# Minibinder swaps against an SseB N-terminal domain-containing protein

The target is a bacterial SseB protein N-terminal domain-containing protein.

Target sequence: MGLFNKILNKKQDAQPLMQNNTEDPIENIDGISLLDRHEKGLLDDNSFLRSFGKVKVYYSTPFGDYKDGGSKLFVLPAHNKTAYLPVFTSSARAMEFYEKVGRIGFIIMENSFVSFLTSTKIMNEGNSPIKMGAVIDPGYYGVTIDADILDTVINIMK

Starting binder: MLKIKEAKLPKFVSSASVDKGNRLVITFDGKVRPFMLNPEQPKQKVEVFLKYKGKLYPFTVLIEKE

Predicted complex (target, then binder):
Amino acid sequence: MGLFNKILNKKQDAQPLMQNNTEDPIENIDGISLLDRHEKGLLDDNSFLRSFGKVKVYYSTPFGDYKDGGSKLFVLPAHNKTAYLPVFTSSARAMEFYEKVGRIGFIIMENSFVSFLTSTKIMNEGNSPIKMGAVIDPGYYGVTIDADILDTVINIMK
Amino acid sequence: MLKIKEAKLPKFVSSASVDKGNRLVITFDGKVRPFMLNPEQPKQKVEVFLKYKGKLYPFTVLIEKE
């Protein structure tokens, strides 16, 4: 169950009233700072999503081949016919995760979080029996975005 | 087509290239390891981690779409 289900109808309540000063920290804040502020209730869902879309995230391939068993798609199970692609706020967290899983080889790529979600949405538009969302920093913050709200979340991040 | 623009390969790596299926294919220790890339990212920095003789070796590969 994702934290961000059904956020559509709350956008108008998030208008800033004074503002110029609050936007500088967002442009310079790394993803860990946004996650921490959101977890502590200092940042509402829409503001978090808007800012986090621009954050550089790290991830391994969602697909691979199965030669030597180390190239299979790695996903975390979710509810009924859905799963989460793991994505990380640092290369070190990504490396730690895949090393613990015991892979003999892996790659870590980087992109903005909104680009990562857009690629995930495109993958879901295929004829896949499992639809993918994302989980940010599994084992740490563990923030989930379910597959069925990807369009809504991506639109907030634009 | 995605291609390797720049890489400093460990000496135990015998080859690295991107194939027609957008996989970064690395050969080391007599084994071929394909890693699927994101074809929609025309310029990407990829960190590769290979376990060789009990130690993890990181290196960076810069990849660009031609």
């Amino acid at each position: 169950m994702g934290l961000f289900n059904k956020i559509l109808n709350k956008k108008q309540d998030a208008q800033p009233l004074m503002q110029n000063n609050t936007e500088d920290p967002i442009e310079n804040i790394d993803g860990i700072s946004l996650l921490d502020r959101h977890e502590k209730g200092l940042l509402d869902d829409n503001s978090f999503l808007r800012s986090f879309g621009k954050v550089k995230v790290y991830y391994s391939t969602p697909f691979g081949d199965y030669k030597d068993g180390g190239s299979k798609l790695f996903v975390l199970p979710a509810h009924n016919k859905t799963a989460y692609l793991p994505v990380f706020t640092s290369s070190a967290r990504a490396m730690e995760f895949y090393e613990k899983v015991g892979r003999i080889g892996f790659i870590i790529m980087e992109n903005s979080f909104v680009s990562f979600l857009t690629s995930t949405k495109i993958m879901n538009e295929g004829n896949s029996p499992i639809k993918m969302g994302a989980v940010i920093d599994p084992g740490y913050y563990g923030v989930t975005i379910d597959a069925d709200i990807l369009d809504t979340v991506i639109n907030i991040m634009k | 087509m995605l291609k390797i623009k720049e890489a400093k390969l460990p000496k135990f790596v015998s080859s690295a290239s991107v194939d027609k299926g957008n996989r970064l294919v690395i050969t080391f220790d007599g084994k071929v390891r394909p890693f699927m890339l994101n074809p929609e990212q025309p310029k990407q920095k990829v960190e590769v981690f290979l376990k060789y003789k009990g130690k993890l070796y990181p290196f960076t590969v810069l990849i660009e779409k031609e």

All structures and changes in binding described here are computed predictions rather than measurements.

## The strands facing target residues 104–109

Round 1 makes the binder swaps Phe49Arg/Lys51Tyr. Phe49 lies against target Met95, Phe106 and Ile108 and pairs its backbone with Phe106, while Lys51 touches and pairs with target Ile104. The variant is strongly disfavored by the calculation. It has no reliable docked position, plausibly because a charged arginine suits that hydrophobic patch poorly, though Tyr51 may share the blame.

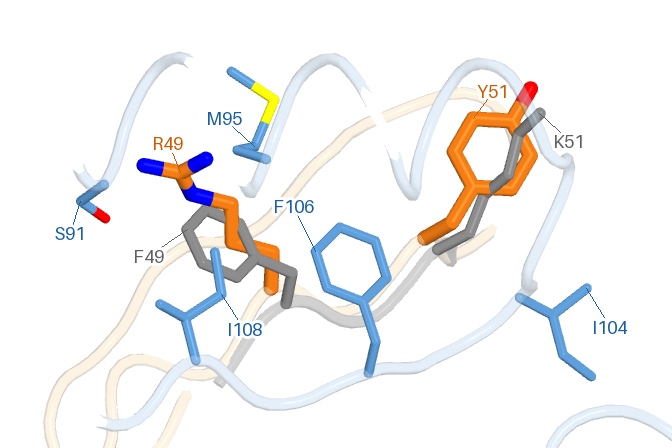
Phe49Arg/Lys51Tyr laid onto the earlier pose near target Met95, Ile104, Phe106 and Ile108, with old side chains gray, new ones orange and target residues blue. Dashes in these pictures mark polar contacts in a single prediction; some don't hold up in repeat predictions, and the text doesn't count them.

Round 2 tries Arg23Glu/Val48Phe on the starting binder, still the incumbent. Arg23 has no lasting target contact, and Val48 rests on target Ile107. By the model, this design is far less likely to bind. Its placement is uncertain; the ring may be too bulky beside Ile107, or the charge reversal may unsettle the binder.

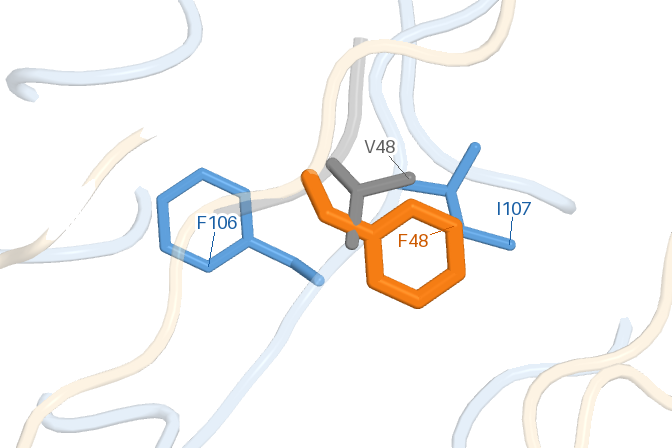
Val48Phe beside target Phe106 and Ile107.

Round 3 is Phe35Leu/Glu47Phe. Phe35 covers target Gly105, Phe106 and Ile107, while Glu47 hydrogen-bonds to target Ser91 and pairs its backbone with Ile108. The pair is predicted to destabilize the complex greatly. No trustworthy arrangement emerges. Leucine offers less flat surface and phenylalanine cannot hydrogen-bond to serine through its side chain, so either could be responsible.

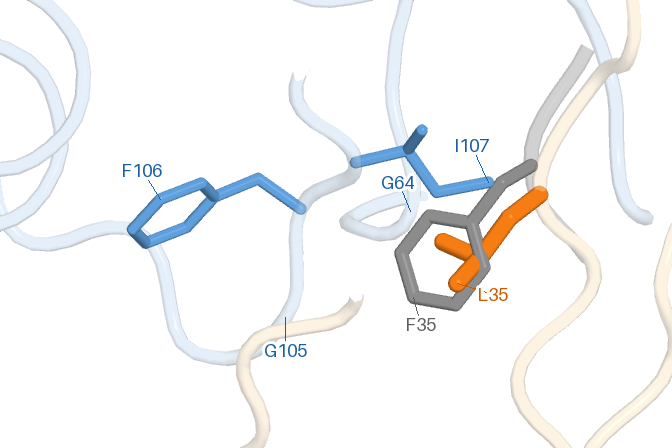
Phe35Leu with target Gly64, Gly105, Phe106 and Ile107.

Round 4 combines Gly21Lys/Phe49Tyr. Gly21 is in a loop with no regular target contact, and Phe49 sits on target Met95, Phe106 and Ile108. The result is superior by the score and becomes the incumbent. Tyr49 keeps the same partners and backbone pairing, and Lys21 stays clear of the target. The patch seems to accept either ring, but the contacts do not explain the gain.

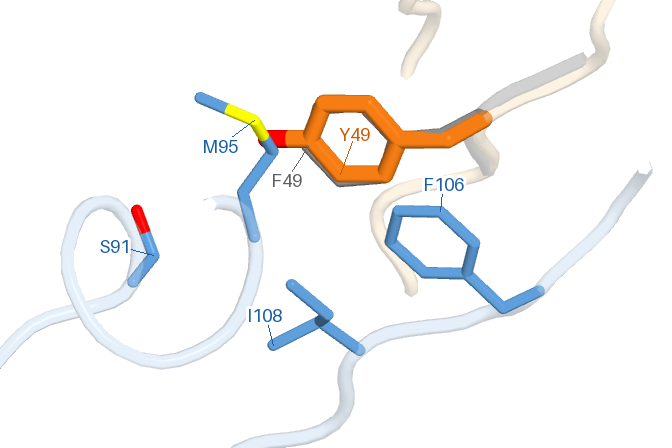
Phe49Tyr with target Ser91, Met95, Phe106 and Ile108.

Round 5 tests Leu37Ala/Glu47Tyr. Leu37 grazes target Ile107 and Met109, and in this incumbent Glu47 holds the target only through backbone pairing with Ile108. The calculation disfavors the variant heavily. Its docking is unresolved. Alanine might leave a gap beside the interface, or tyrosine might fit poorly at 47.

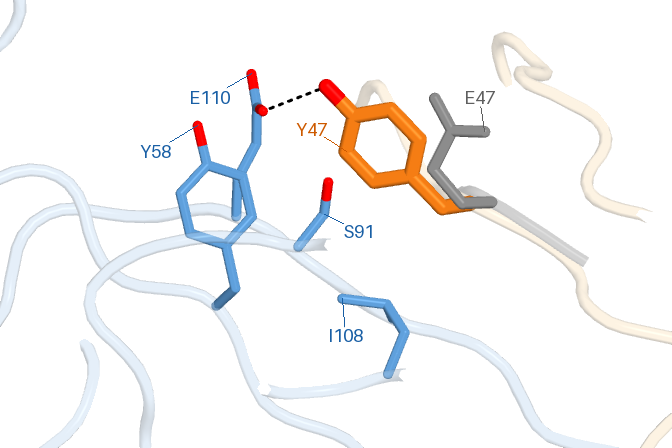
Glu47Tyr among target Tyr58, Ser91, Ile108 and Glu110.

## The loop at 41 and the contacts around target Ile107

Round 6 applies Gln41Asn/Tyr49Phe. Gln41 hydrogen-bonds to the backbone of target Glu110 and to Asn111, which it also leans against; Tyr49 covers the Met95 patch. This design is inferior by the score. Phe49 keeps the ring's contacts, but Asn41 only brushes Glu110 and Asn111. The shorter amide probably cannot reach its partners, although undoing the tyrosine may also cost something.

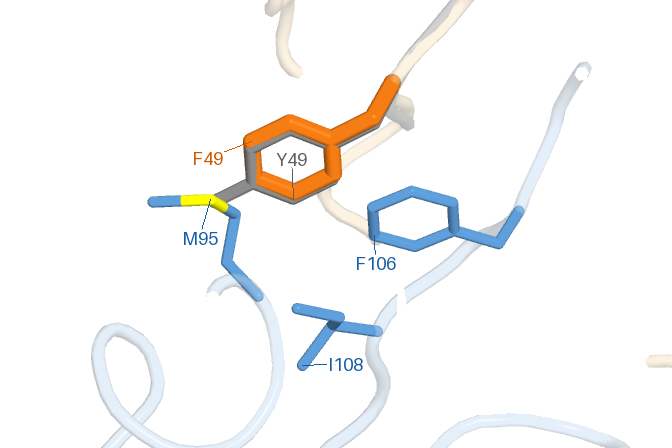
Tyr49Phe against target Met95, Phe106 and Ile108.

In round 7, Val46Leu/Val48Met replaces valines that both touch target Ile107, with Val46 also reaching Met109. A large destabilization of the complex is predicted. The model cannot place the binder with confidence. Both replacements remain hydrophobic, suggesting that shape matters: valine is compact, and its branching near the backbone suits a strand.

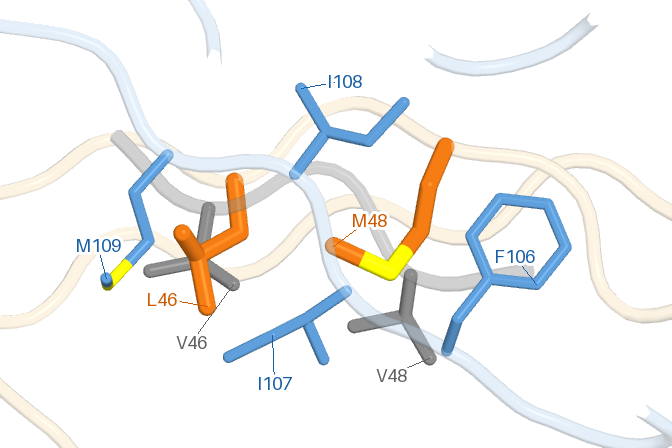
Val46Leu/Val48Met laid onto the earlier pose, with target Phe106, Ile107, Ile108 and Met109.

Round 8 introduces Pro34Lys/Val46Arg. Pro34 skims target Gly64, and Val46 meets target Ile107 and Met109. The variant is much less likely to bind, by the model. It finds no dependable binding position. Arginine brings length and charge to a nonpolar contact, a likely mismatch, and losing proline could also alter the binder's local shape.

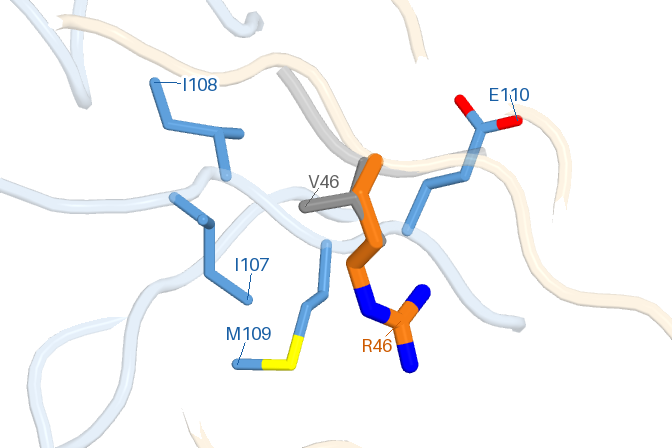
Val46Arg near target Ile107, Ile108, Met109 and Glu110.

Round 9 pairs Arg33Glu/Val48Ala, whose old side chains lie against target Ile104 and Ile107, respectively. By the score, the design is far inferior. Its position on the target is again uncertain. Alanine may be too small to cover Ile107, and Glu33 could be repelled by target Asp65. Larger and smaller residues at 48 have now both fared badly, though always alongside another swap.

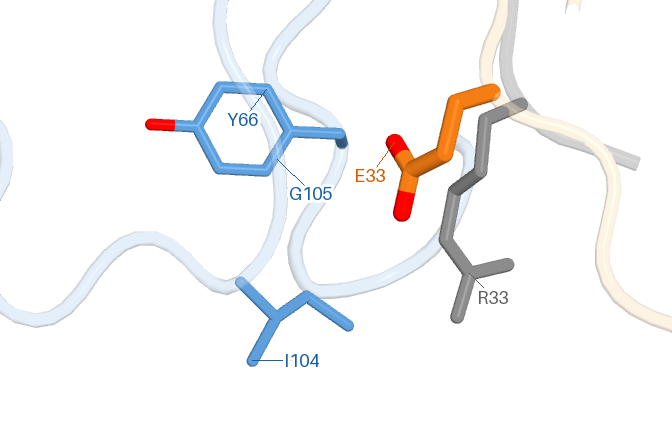
Arg33Glu laid onto the earlier pose, near target Tyr66, Ile104 and Gly105.

Round 10 brings Lys31Arg/Gln41Lys. Lys31 has no persistent target contact, while Gln41 bonds to target Asn111 and the Glu110 backbone. The calculation favors this design, making it the incumbent. Lys41 keeps the bond to Glu110 and still touches Asn111, though without a hydrogen bond there. Arg31 lightly meets target Ile104, and the unchanged binder Arg33 gains a salt bridge with target Asp65. That bridge may help, as may a positive charge near Glu110, but neither swap can be credited alone.

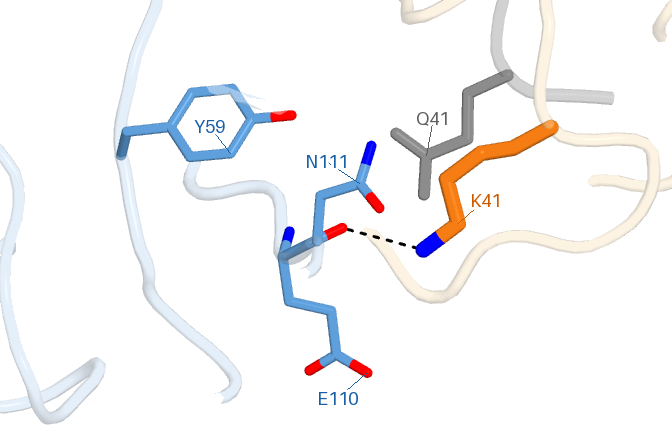
Gln41Lys with target Tyr59, Glu110 and Asn111.

## The helix-facing side and the rim

Round 11 makes Glu47Ile/Lys51Ser. Glu47 bonds to target Ser91 and pairs with Ile108, and Lys51 touches and pairs with target Ile104. The swaps are predicted to destabilize the complex severely. Both backbone pairings survive, as does contact with Ile104, but the Ser91 bond disappears and the binder shifts. Strand pairing alone appears insufficient to hold the original position.

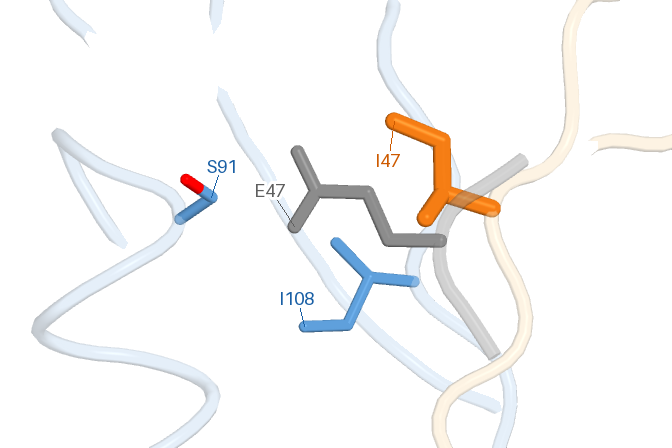
Glu47Ile beside target Ser91 and Ile108.

Round 12 tries Gln44Phe/Leu56Met. Gln44 just reaches target Met109, and Leu56 contacts target Met95, Glu99 and Phe106. The model rates the variant less likely to bind. Phe44 finds no stable partner, and Met56 loses Met95. Binder Asn38 and Glu40 gain hydrogen bonds to target Ser119 and Asn111, respectively, while Lys41 loses its bond to the Glu110 backbone. The new bonds apparently do not offset the losses.

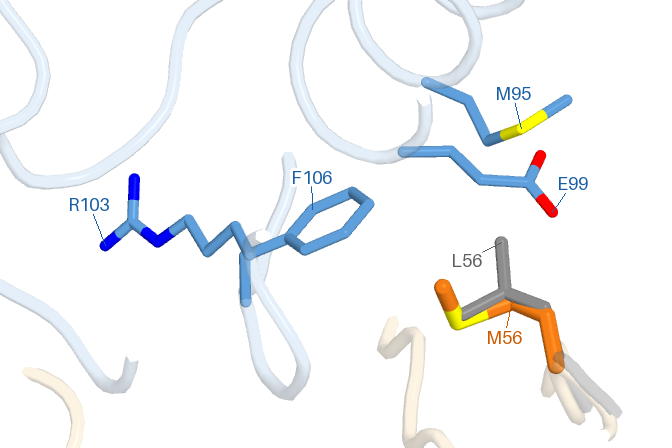
Leu56Met with target Met95, Glu99, Arg103 and Phe106.

Round 13 changes the binder loop with Glu40Lys/Lys41His. Glu40 brushes target Ser119, and Lys41 bonds to the target Glu110 backbone and lies along Asn111. This pair is sharply disfavored by the calculation. Lys40 only grazes target Ile122, while His41 touches and bonds to Asn111 but misses Glu110. As with asparagine, shorter reach at 41 is a plausible cause, though the charge reversal at 40 may contribute.

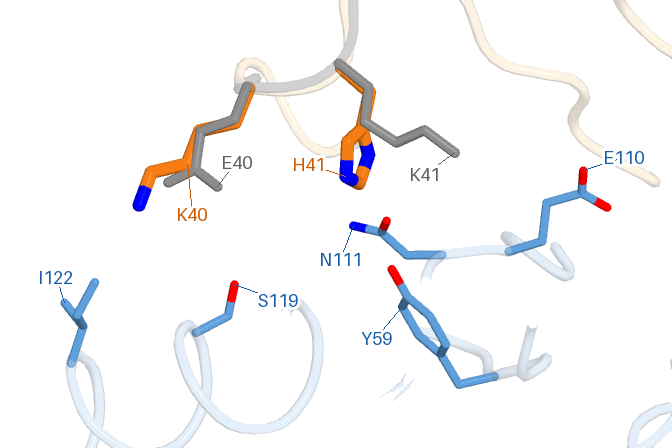
Glu40Lys/Lys41His with target Tyr59, Glu110, Asn111, Ser119 and Ile122.

Round 14 tests Lys20Arg/Tyr57Arg, at binder positions with no sustained target contact. The swaps are predicted to stabilize the complex, and both enter the incumbent. Neither arginine engages the target, and binder Leu56 loses its contact with target Met95, so the contacts leave this gain unexplained. They also caution against blaming the loss of Met95 for round 12.

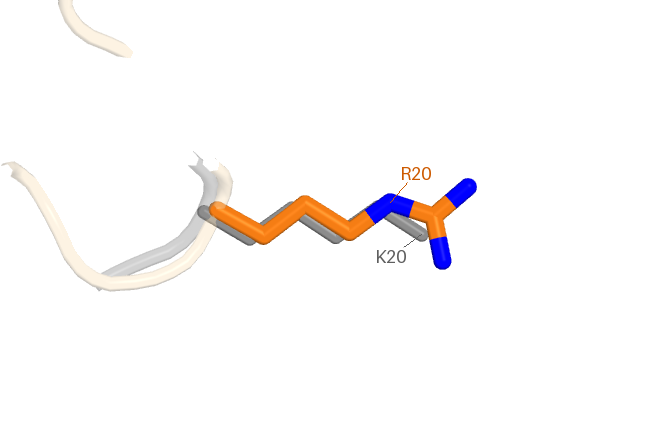
Lys20Arg, with no target residue close enough to be drawn.

Round 15 is Tyr49Ile/Leu56Phe. Tyr49 covers target Met95, Phe106 and Ile108, and Leu56 now touches target Glu99, Ile104 and Phe106. The variant proves greatly inferior by the score. Ile49 retains the same partners and backbone pairing, while Phe56 loses Phe106. Isoleucine may fill the patch less fully than a ring, or phenylalanine may be too bulky for the space at 56.

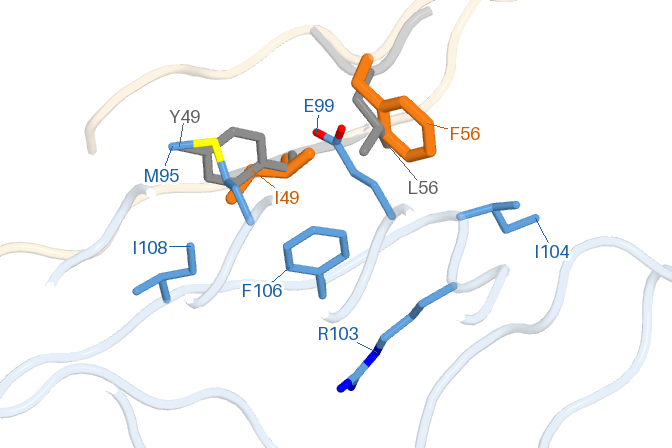
Tyr49Ile/Leu56Phe with target Met95, Glu99, Ile104, Phe106 and Ile108.

Round 16 combines Arg33Tyr/Glu47Tyr. Arg33 forms the salt bridge with target Asp65, and Glu47 bonds to target Ser91 and pairs with Ile108. By the model, binding becomes far less likely. Tyr33 loses the bridge and only skims target Lys67. Tyr47 keeps the pairing, touches target Tyr58 and Ile108 and bonds to Glu110, but gives up Ser91. These additions seem a poor trade for the original polar contacts.

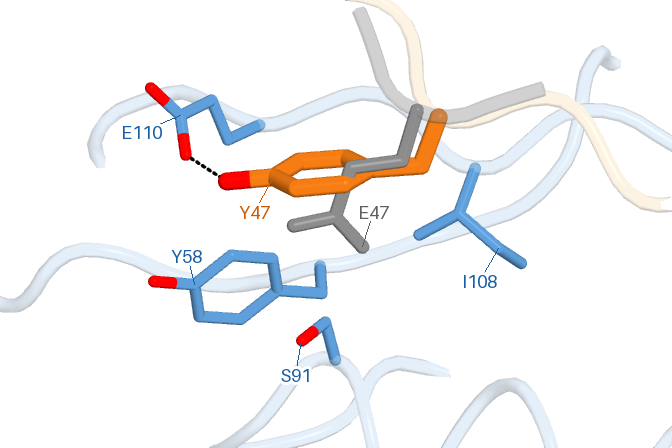
Glu47Tyr with target Tyr58, Ser91, Ile108 and Glu110.

## The assembled interface

The best design overall comes from round 14 and carries Lys20Arg/Gly21Lys/Lys31Arg/Gln41Lys/Phe49Tyr/Tyr57Arg. It is far superior to the starting binder by the score, and its interface is predicted with confidence.

Final binder: MLKIKEAKLPKFVSSASVDRKNRLVITFDGRVRPFMLNPEKPKQKVEVYLKYKGKLRPFTVLIEKE

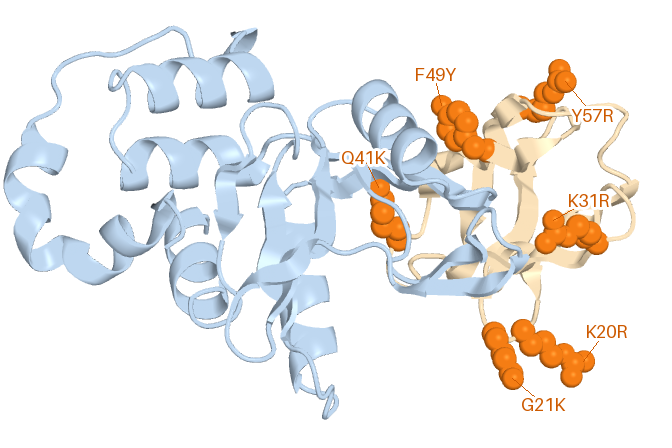
The whole final complex, with the target pale blue, the binder pale orange and side chains that differ from the start as orange spheres.

## What this target wants

The predictions favor a binder strand whose backbone at 47, 49 and 51 pairs with target Ile108, Phe106 and Ile104. Around it, they favor compact valines at 46 and 48 against target Ile107, and phenylalanine at 35 over target Gly105 to Ile107. Position 49 suits an aromatic ring on target Met95, Phe106 and Ile108, with tyrosine in the best design, and 56 suits leucine beside target Glu99 and Phe106.

The favored polar contacts are binder Arg33 to target Asp65, binder Glu47 to target Ser91, and a long hydrogen-bond donor at 41, such as lysine, to the target Glu110 backbone. Binder Lys51 stays against target Ile104.

The calculations argue against resizing the valines, putting charge at 46 or 49, placing hydrophobic or aromatic residues at 47, shortening 41 or replacing Arg33. Because every round changes two residues, these preferences are inferences from paired swaps.